Designing a nanobody against a multiubiquitin domain-containing protein

A tryptophan flanked by prolines marks the site on this target, a multiubiquitin domain-containing protein from Propionibacteriales (the sequence may represent one domain). Beside it lie a short helix and a lysine-bearing loop.

Target sequence: MITATTETQKGPKHEVNLDGDVQPWPNPTITVPEIRGLAGWGEDQPVVMVDLKTNDERDLREDEVIDLKPGRGFSKKVKFKRGAK

Starting nanobody: QVQLQESGGGLVQAGGSLRLSCAASGTIFSKTLDGWYRQAPGKQREWVAGILGRGFTFYADFVKGRFTISRDNAKNTVFLQMNSLKPEDTAVYYCNRLSASLDEPDDPWGKGTQVTVSS

Computed backbone of the complex, before any changes:
Amino acid sequence: MITATTETQKGPKHEVNLDGDVQPWPNPTITVPEIRGLAGWGEDQPVVMVDLKTNDERDLREDEVIDLKPGRGFSKKVKFKRGAK
Amino acid sequence: QVQLQESGGGLVQAGGSLRLSCAASGTIFSKTLDGWYRQAPGKQREWVAGILGRGFTFYADFVKGRFTISRDNAKNTVFLQMNSLKPEDTAVYYCNRLSASLDEPDDPWGKGTQVTVSS
Repeated sequence: MITATTETQKGPKHEVNLDGDVQPWPNPTITVPEIRGLAGWGEDQPVVMVDLKTNDERDLREDEVIDLKPGRGFSKKVKFKRGAK
Repeated sequence: QVQLQESGGGLVQAGGSLRLSCAASGTIFSKTLDGWYRQAPGKQREWVAGILGRGFTFYADFVKGRFTISRDNAKNTVFLQMNSLKPEDTAVYYCNRLSASLDEPDDPWGKGTQVTVSS
């Protein structure tokens, strides 16, 4: 008989979307320095949180602790944008 | 399949040090994030420290600078240097590798290595 068992804890508990590159993370939360370290971004690189459905961005403060939830991603805050307006 | 074996645990007085080792028979350093975890009786397993393939390290807040994770590629081994140990560090310590996707099968947990810190 195949039993419906409580699943064993899987490897990565959470995923972190870093500019479209998905990395595993062991915690339900992450900090801005941890995002930079995981992504390999520069130590002073400003980071934005991106709503993956709407593409809305929010600047993250250096002292924020961010909950990892579906639909959230993270990107470098860049100074140049494509020339709209 | 890769077999992970933890060692280096033992009984130590508070304030003491231990160095844990995680030896692998395969390509342990091909994963995105290797790590140490611990589980005390009656508690859930919790993450302690991690190291990326390129050498970048991460630590849980409770570590507070007391532990250092490192890797020796020649020995295919990941270490956890544990200093200033406290009784609340008493637990079985495990190493494991985080895969890049939740769709991949979990690596089996090893037997772990017991760390006991007496006051």

All structures and changes in binding here come from prediction, not experiment. Numbering runs sequentially along each chain, without an antibody scheme.

Initially, binder Leu33 in CDR1, framework Trp47 and Leu98 in CDR3 gather around the target's Pro24 to Asn27 stretch, which includes Trp25. CDR2 faces the helix, while CDR3 also reaches target Lys10 and Glu15. Each step mutates the binder and is compared with the reference, the best design so far.

Problem 1. What does p.Phe58Val/p.Ser101His/p.Asp106Tyr, spanning CDR2 and CDR3, do?

Solution. Predicted binding is greatly reduced. Phe58 bridges target Trp25 and helix residues Glu34, Gly37 and Leu38, whereas the smaller valine reaches only Trp25. His101 newly grazes target Lys13 and Glu15, Tyr106 only brushes Gln9 and Lys10, and the binder repositions. The broken bridge is a plausible cause, though it is not isolated.

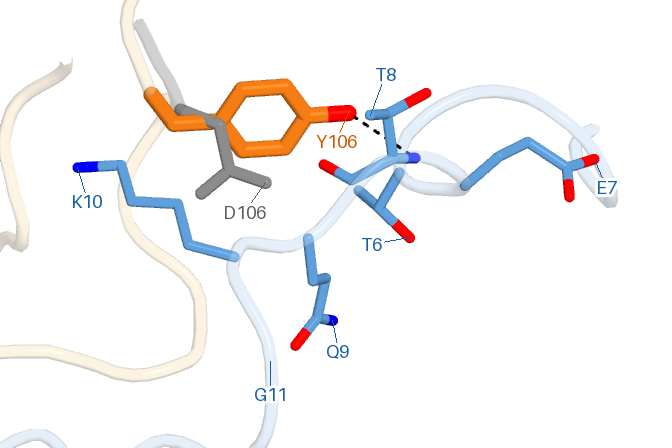
Position 106 in p.Asp106Tyr near target Thr6 to Gly11, with the old side chain gray, the new one orange and the target blue. Each close-up shows one of several predicted models, with close polar atoms joined by dashes; the description keeps to bonds found in a majority of the models.

Problem 2. How does p.Phe56Leu in CDR2 fare?

Solution. It ranks lower. Leucine rests against target Gly37, as phenylalanine does. Elsewhere, binder Ser101 gains a backbone hydrogen bond to target Lys13, and binder Asp106 leaves Lys10. The local contacts do not explain the decline.

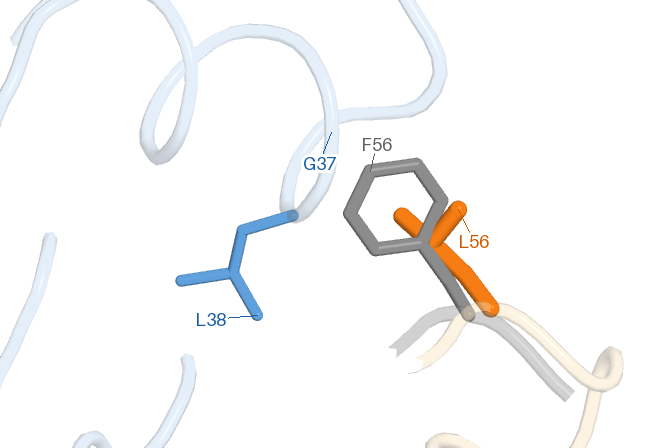
The p.Phe56Leu mutation beside target Gly37 and Leu38.

Problem 3. What follows from p.Leu52Ile/p.Phe58Tyr/p.Asp106Tyr?

Solution. By the model, this variant is far less likely to bind. It cannot be placed reliably, so its contacts are unknown. The mutations alter two CDR2 residues that meet target Leu38, along with the aspartate beside Lys10, and their effects cannot be separated.

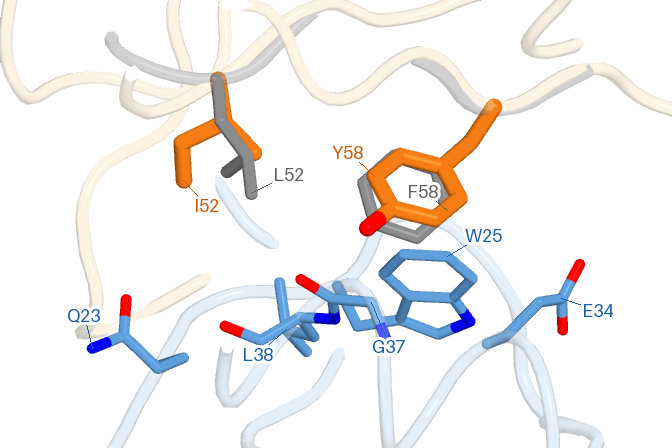
The p.Leu52Ile/p.Phe58Tyr pair overlaid on the reference pose, near target Trp25, Glu34, Gly37 and Leu38.

Problem 4. What is the effect of p.Leu52Met in CDR2?

Solution. The design ranks far lower. Leu52 makes a hydrophobic contact with target Leu38, but with methionine no dependable complex emerges. Both side chains are nonpolar, so leucine's compact, branched shape may matter.

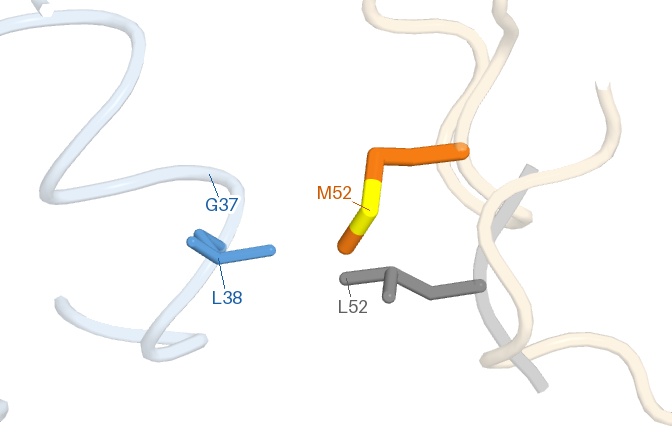
The p.Leu52Met mutation near target Gly37 and Leu38.

Problem 5. How does CDR3 respond to p.Leu98Phe/p.Leu102Met/p.Asp106Glu?

Solution. Predicted binding falls sharply, and the docking becomes uncertain. In the reference, Leu98 lies against target Pro24, Trp25 and Pro26, Leu102 against Glu15, and Asp106 against Lys10. A ring at 98 might crowd that rigid stretch, but any of the mutations could contribute.

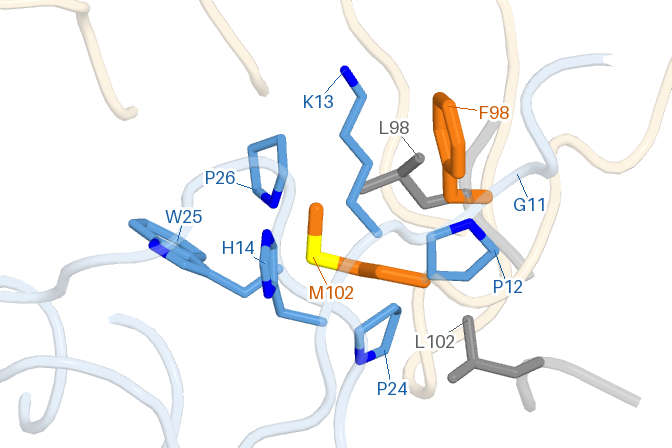
The p.Leu98Phe/p.Leu102Met pair overlaid on the reference pose, near target Gly11 to His14 and Pro24 to Pro26.

Problem 6. What happens with p.Phe58Trp in CDR2?

Solution. The result is far inferior by the score, with no trustworthy binding geometry. Tryptophan keeps the aromatic character, but the space between target Trp25 and the helix seems fitted to phenylalanine's smaller ring.

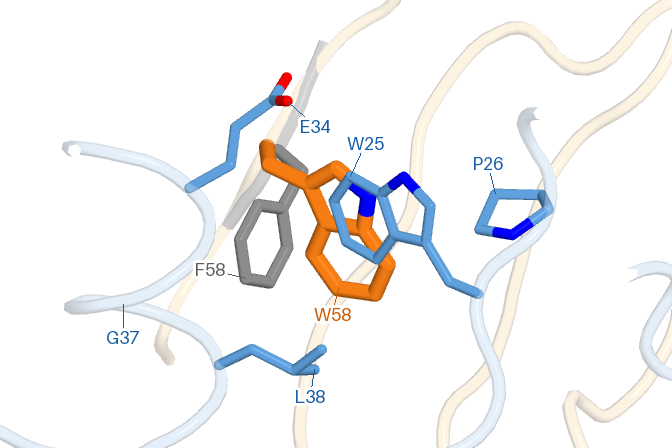
The p.Phe58Trp mutation overlaid on the reference pose, among target Trp25, Pro26, Glu34, Gly37 and Leu38.

Problem 7. Where does p.Leu52Ile/p.Tyr59His/p.Ser99Leu rank?

Solution. It ranks lower. Ile52 retains the contact with target Leu38, and neither residue at 59 engages the target consistently. In CDR3, Ser99 skims Pro24, while Leu99 forms a backbone hydrogen bond to Lys13. These contacts offer no clear reason for the loss.

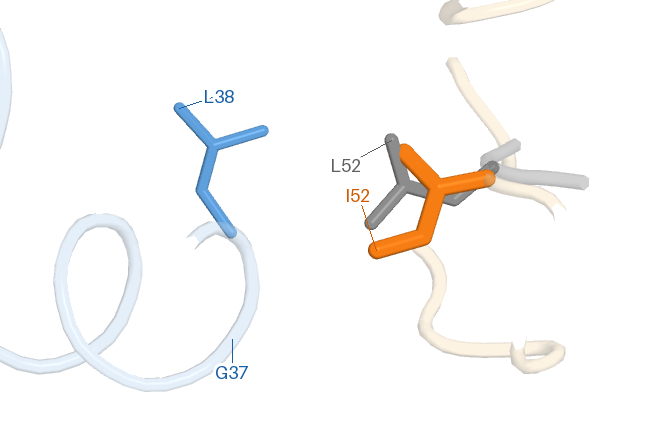
The p.Leu52Ile mutation beside target Gly37 and Leu38.

Problem 8. What does p.Arg54Lys in CDR2 change?

Solution. Predicted binding is much reduced. Arginine hydrogen-bonds to the backbone of target Gly37, while lysine only skims Gly37 through Gly40. A new backbone hydrogen bond from binder Ser101 to Lys13 does not compensate. Since the charge is conserved, arginine's reach and hydrogen-bonding geometry probably matter at this helix end.

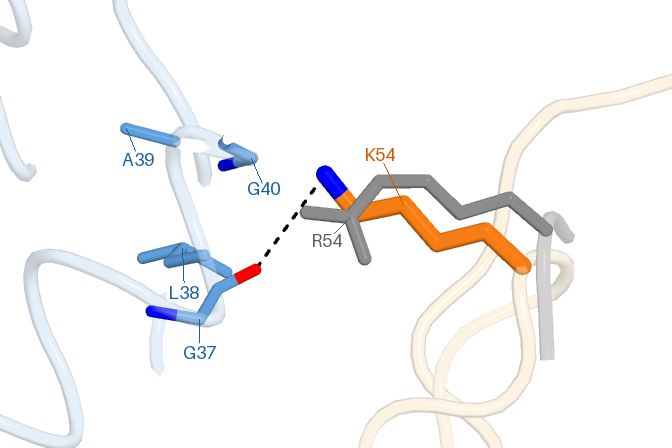
The p.Arg54Lys mutation beside target Gly37, Leu38, Ala39 and Gly40.

Problem 9. How does p.Leu33Ile/p.Phe56Val/p.Phe58Asn, across CDR1 and CDR2, compare?

Solution. The model rates it far less likely to bind and finds no convincing placement. Leu33, which meets target Trp25 and Pro26, changes shape while both rings facing Gly37 disappear. Lost hydrophobic fit is plausible, but no single mutation can be blamed.

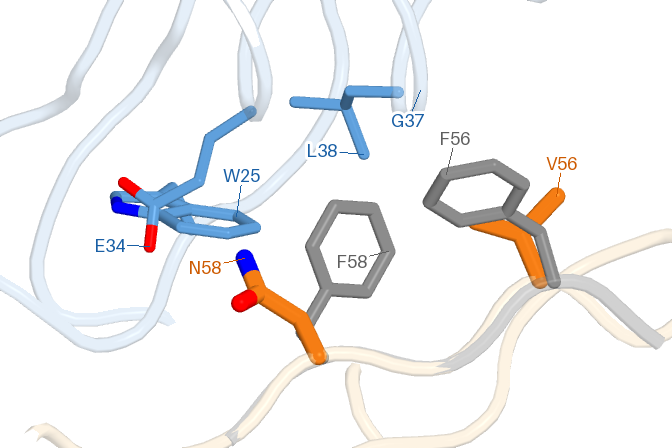
The p.Phe56Val/p.Phe58Asn pair overlaid on the reference pose, near target Trp25, Glu34, Gly37 and Leu38.

Problem 10. What comes of p.Asp106Arg in CDR3?

Solution. It ranks far below the reference, and its position on the target is unresolved. Asp106 sits against target Lys10, so a long, positive side chain could bring repulsion or crowding.

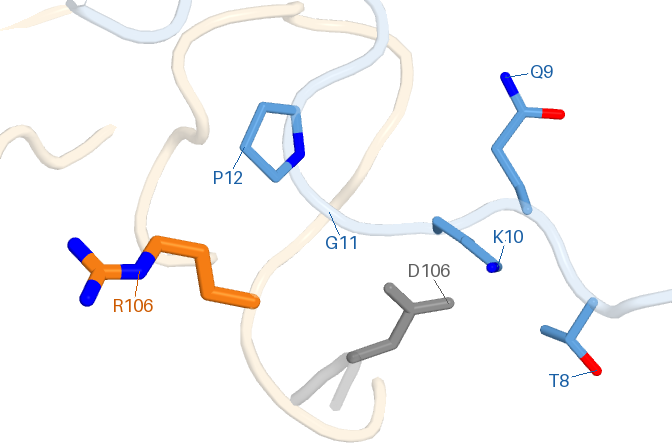
The p.Asp106Arg mutation overlaid on the reference pose, near target Thr8 to Pro12.

Problem 11. How does p.Phe58Tyr fare alone?

Solution. Predicted binding drops steeply, and no reliable complex forms in the model. Tyrosine adds just a hydroxyl, suggesting that the space between target Trp25 and the helix tolerates little extra length or polarity.

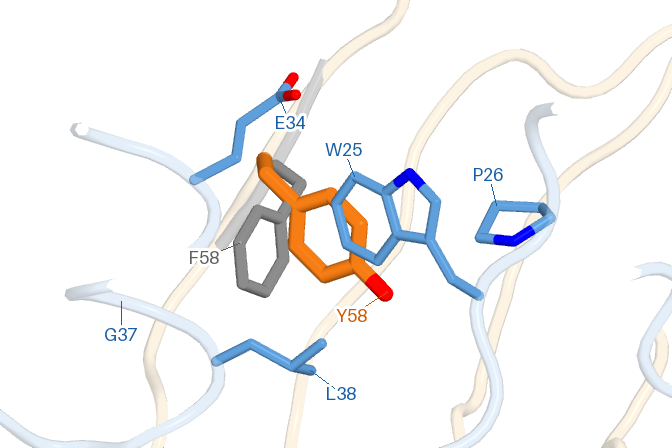
The p.Phe58Tyr mutation overlaid on the reference pose, among target Trp25, Pro26, Glu34, Gly37 and Leu38.

Problem 12. What does p.Thr32Tyr in CDR1 do?

Solution. Predicted binding is improved, and this becomes the reference. Threonine has no lasting target contact, while tyrosine lightly touches Pro24. Neighboring binder Lys31 gains a salt bridge with target Asp21, and Ser101 a backbone hydrogen bond to Lys13. The benefit may be largely indirect, with the ring helping to position the loops.

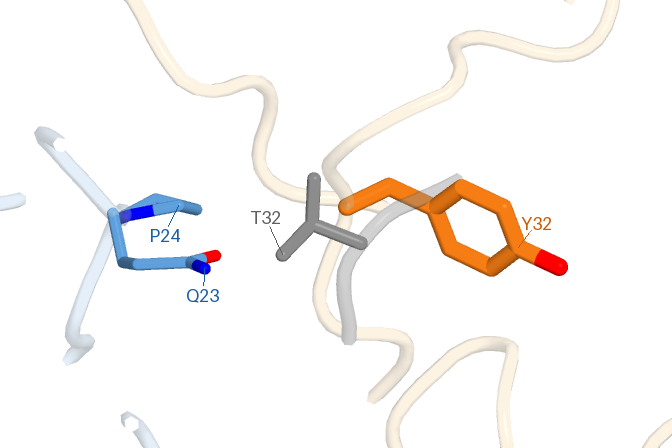
The p.Thr32Tyr mutation near target Gln23 and Pro24.

Problem 13. What is the result of p.Asn96Asp/p.Ser101Asn/p.Pro108Trp in CDR3?

Solution. Predicted binding is essentially unchanged, so the reference stays. Previously unengaged positions join in: Asp96 forms a salt bridge with target Lys10, and Trp108 lies along Glu7, Thr8 and Gln9. Binder Asp107 and Trp109 add backbone-to-backbone hydrogen bonds with Lys10 and Thr8, respectively, but position 101 loses its bond to Lys13. A broader interface need not rank higher.

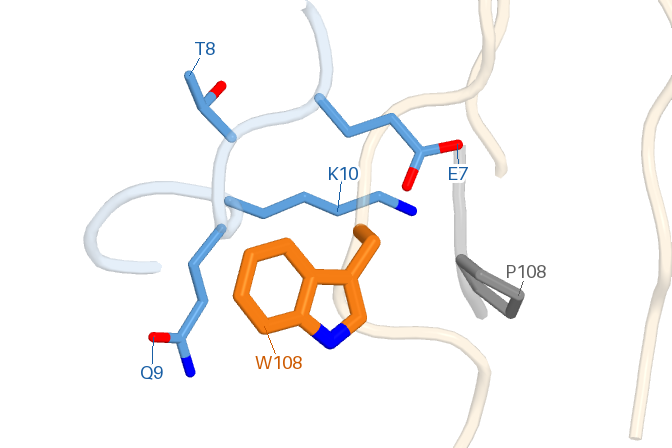
The p.Pro108Trp mutation beside target Glu7, Thr8, Gln9 and Lys10.

Problem 14. How does p.Ser99Ile/p.Glu104Asp/p.Pro105Gly in CDR3 compare?

Solution. It is superior by the score and is carried forward. Ser99 only grazes target Lys13 and Pro24, whereas Ile99 makes a backbone hydrogen bond to Lys13. Asp104 now meets Lys13 and Gly105 brushes Lys10, where their predecessors made no stable contact. Binder Leu102 replaces Ser101 as a backbone partner of Lys13, and Asp107 gains a salt bridge to it. Glycine's flexibility may let the loop close around this lysine, but the credit belongs to the set.

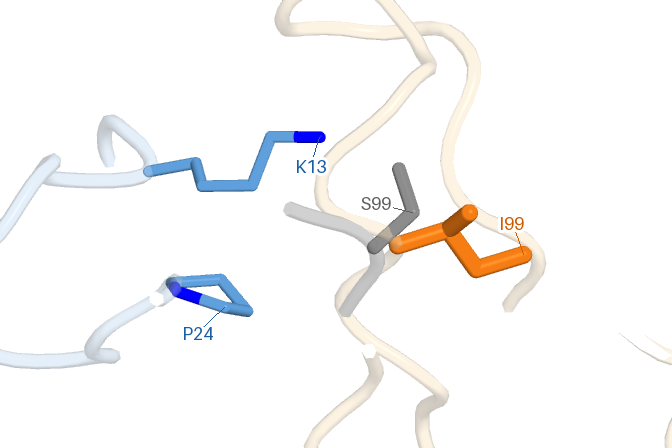
The p.Ser99Ile mutation near target Lys13 and Pro24.

Problem 15. What does p.Phe58Asn do to this reference?

Solution. The variant is far less likely to bind, by the model, which cannot settle on a placement. A small polar amide is probably a poor substitute for the ring spanning target Trp25, Glu34, Gly37 and Leu38.

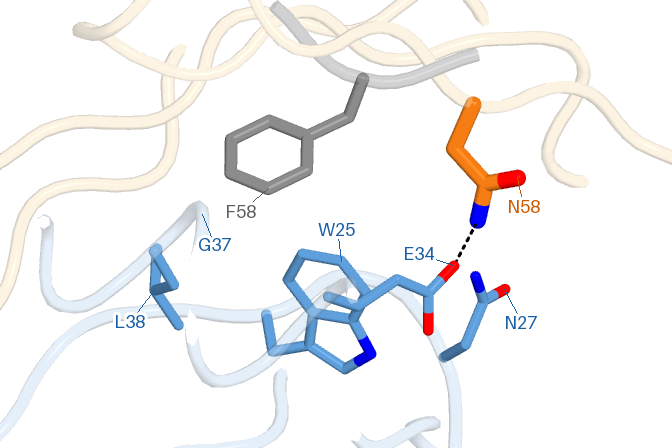
The p.Phe58Asn mutation near target Trp25, Asn27, Glu34, Gly37 and Leu38.

Problem 16. Where does p.Tyr32Ile/p.Ile99Ser/p.Asp107Ile rank?

Solution. It ranks far lower, with no credible docking. The mutations remove the ring near target Pro24, revert a residue bonded to Lys13, and eliminate the charge that pairs with that lysine. Each could contribute.

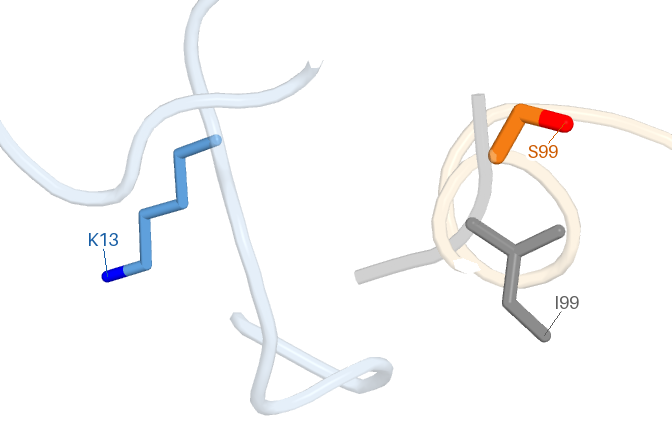
The p.Ile99Ser mutation near target Lys13.

Problem 17. What follows from p.Tyr32Asn/p.Leu52Val/p.Asp106Glu, which involves every CDR?

Solution. Predicted binding is greatly reduced. Asn32 loses the light touch on target Pro24, and the shorter Val52 scarcely reaches Leu38. Glu106 skims Gln9 to Gly11, where Asp106 no longer has a regular partner. The binder moves, and its Leu102 and Asp107 release Lys13, so the loss may be spread across the interface.

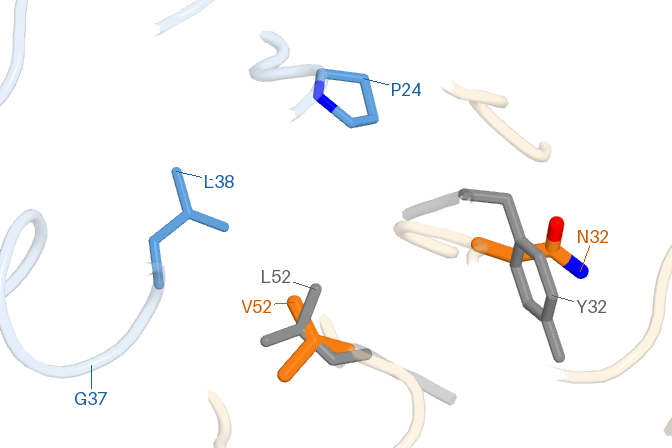
The p.Tyr32Asn/p.Leu52Val pair near target Pro24, Gly37 and Leu38.

Problem 18. How does p.Leu33Tyr/p.Phe56Leu/p.Asp107Leu fare?

Solution. It is far inferior by the score, and its contacts cannot be assigned. Tyrosine may crowd target Trp25 and Pro26, which Leu33 meets, and Leu107 cannot form the salt bridge to Lys13. The mutation at 56, beside Gly37, has already ranked lower alone.

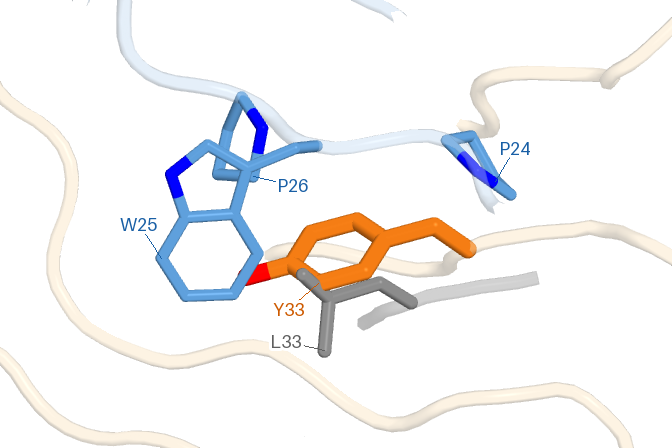
The p.Leu33Tyr mutation near target Pro24, Trp25 and Pro26.

Problem 19. What is the effect of p.Phe56Thr in CDR2?

Solution. Predicted binding stays about level, and the reference is kept. Threonine preserves the contact with target Gly37, while binder Arg54 gains a hydrogen bond to the Leu38 backbone. A ring is apparently dispensable here, although the contacts do not establish why leucine fares worse in the earlier background.

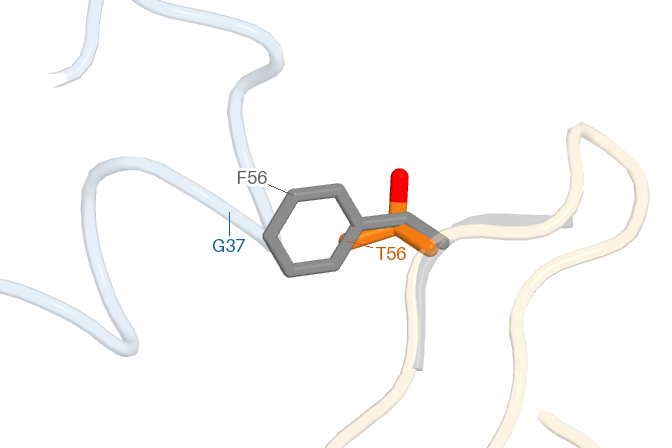
The p.Phe56Thr mutation beside target Gly37.

The best design is the one from step 14, carrying p.Thr32Tyr/p.Ser99Ile/p.Glu104Asp/p.Pro105Gly. It ranks far above the start, and its interface is predicted with confidence.

Final nanobody: QVQLQESGGGLVQAGGSLRLSCAASGTIFSKYLDGWYRQAPGKQREWVAGILGRGFTFYADFVKGRFTISRDNAKNTVFLQMNSLKPEDTAVYYCNRLIASLDDGDDPWGKGTQVTVSS

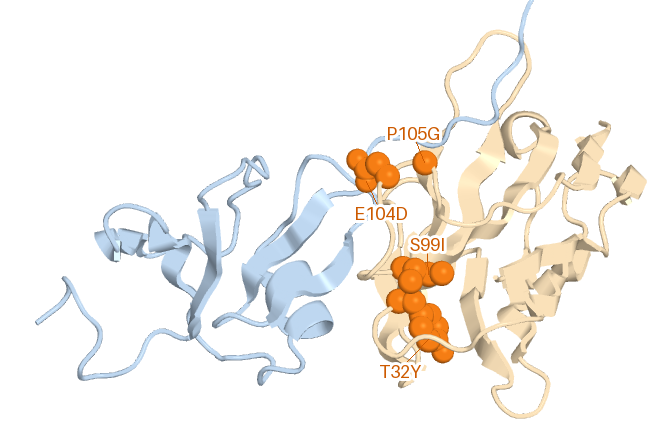
The final complex, with the target pale blue, the binder pale orange and side chains that differ from the start as orange spheres.

The predictions favor a closely fitted hydrophobic center. Binder Phe58 spans target Trp25 and the helix, Leu52 meets Leu38, and Arg54 bonds to the Gly37 backbone. Binder Leu33, Tyr37, Trp47 and Leu98 surround the Pro24 to Asn27 stretch, though none is tested alone. Position 56 accepts phenylalanine or threonine.

At the edges, the model favors tyrosine at 32, accompanied by a salt bridge from binder Lys31 to target Asp21. It also favors a CDR3 that holds target Lys13 through backbone hydrogen bonds at 99 and 102 and acidic side chains at 104 and 107.

The predictions argue against enlarging Phe58 or making it polar, and against methionine at 52, lysine at 54, leucine at 56 and arginine at 106. Against this target, even a conservative mutation can sharply reduce predicted binding.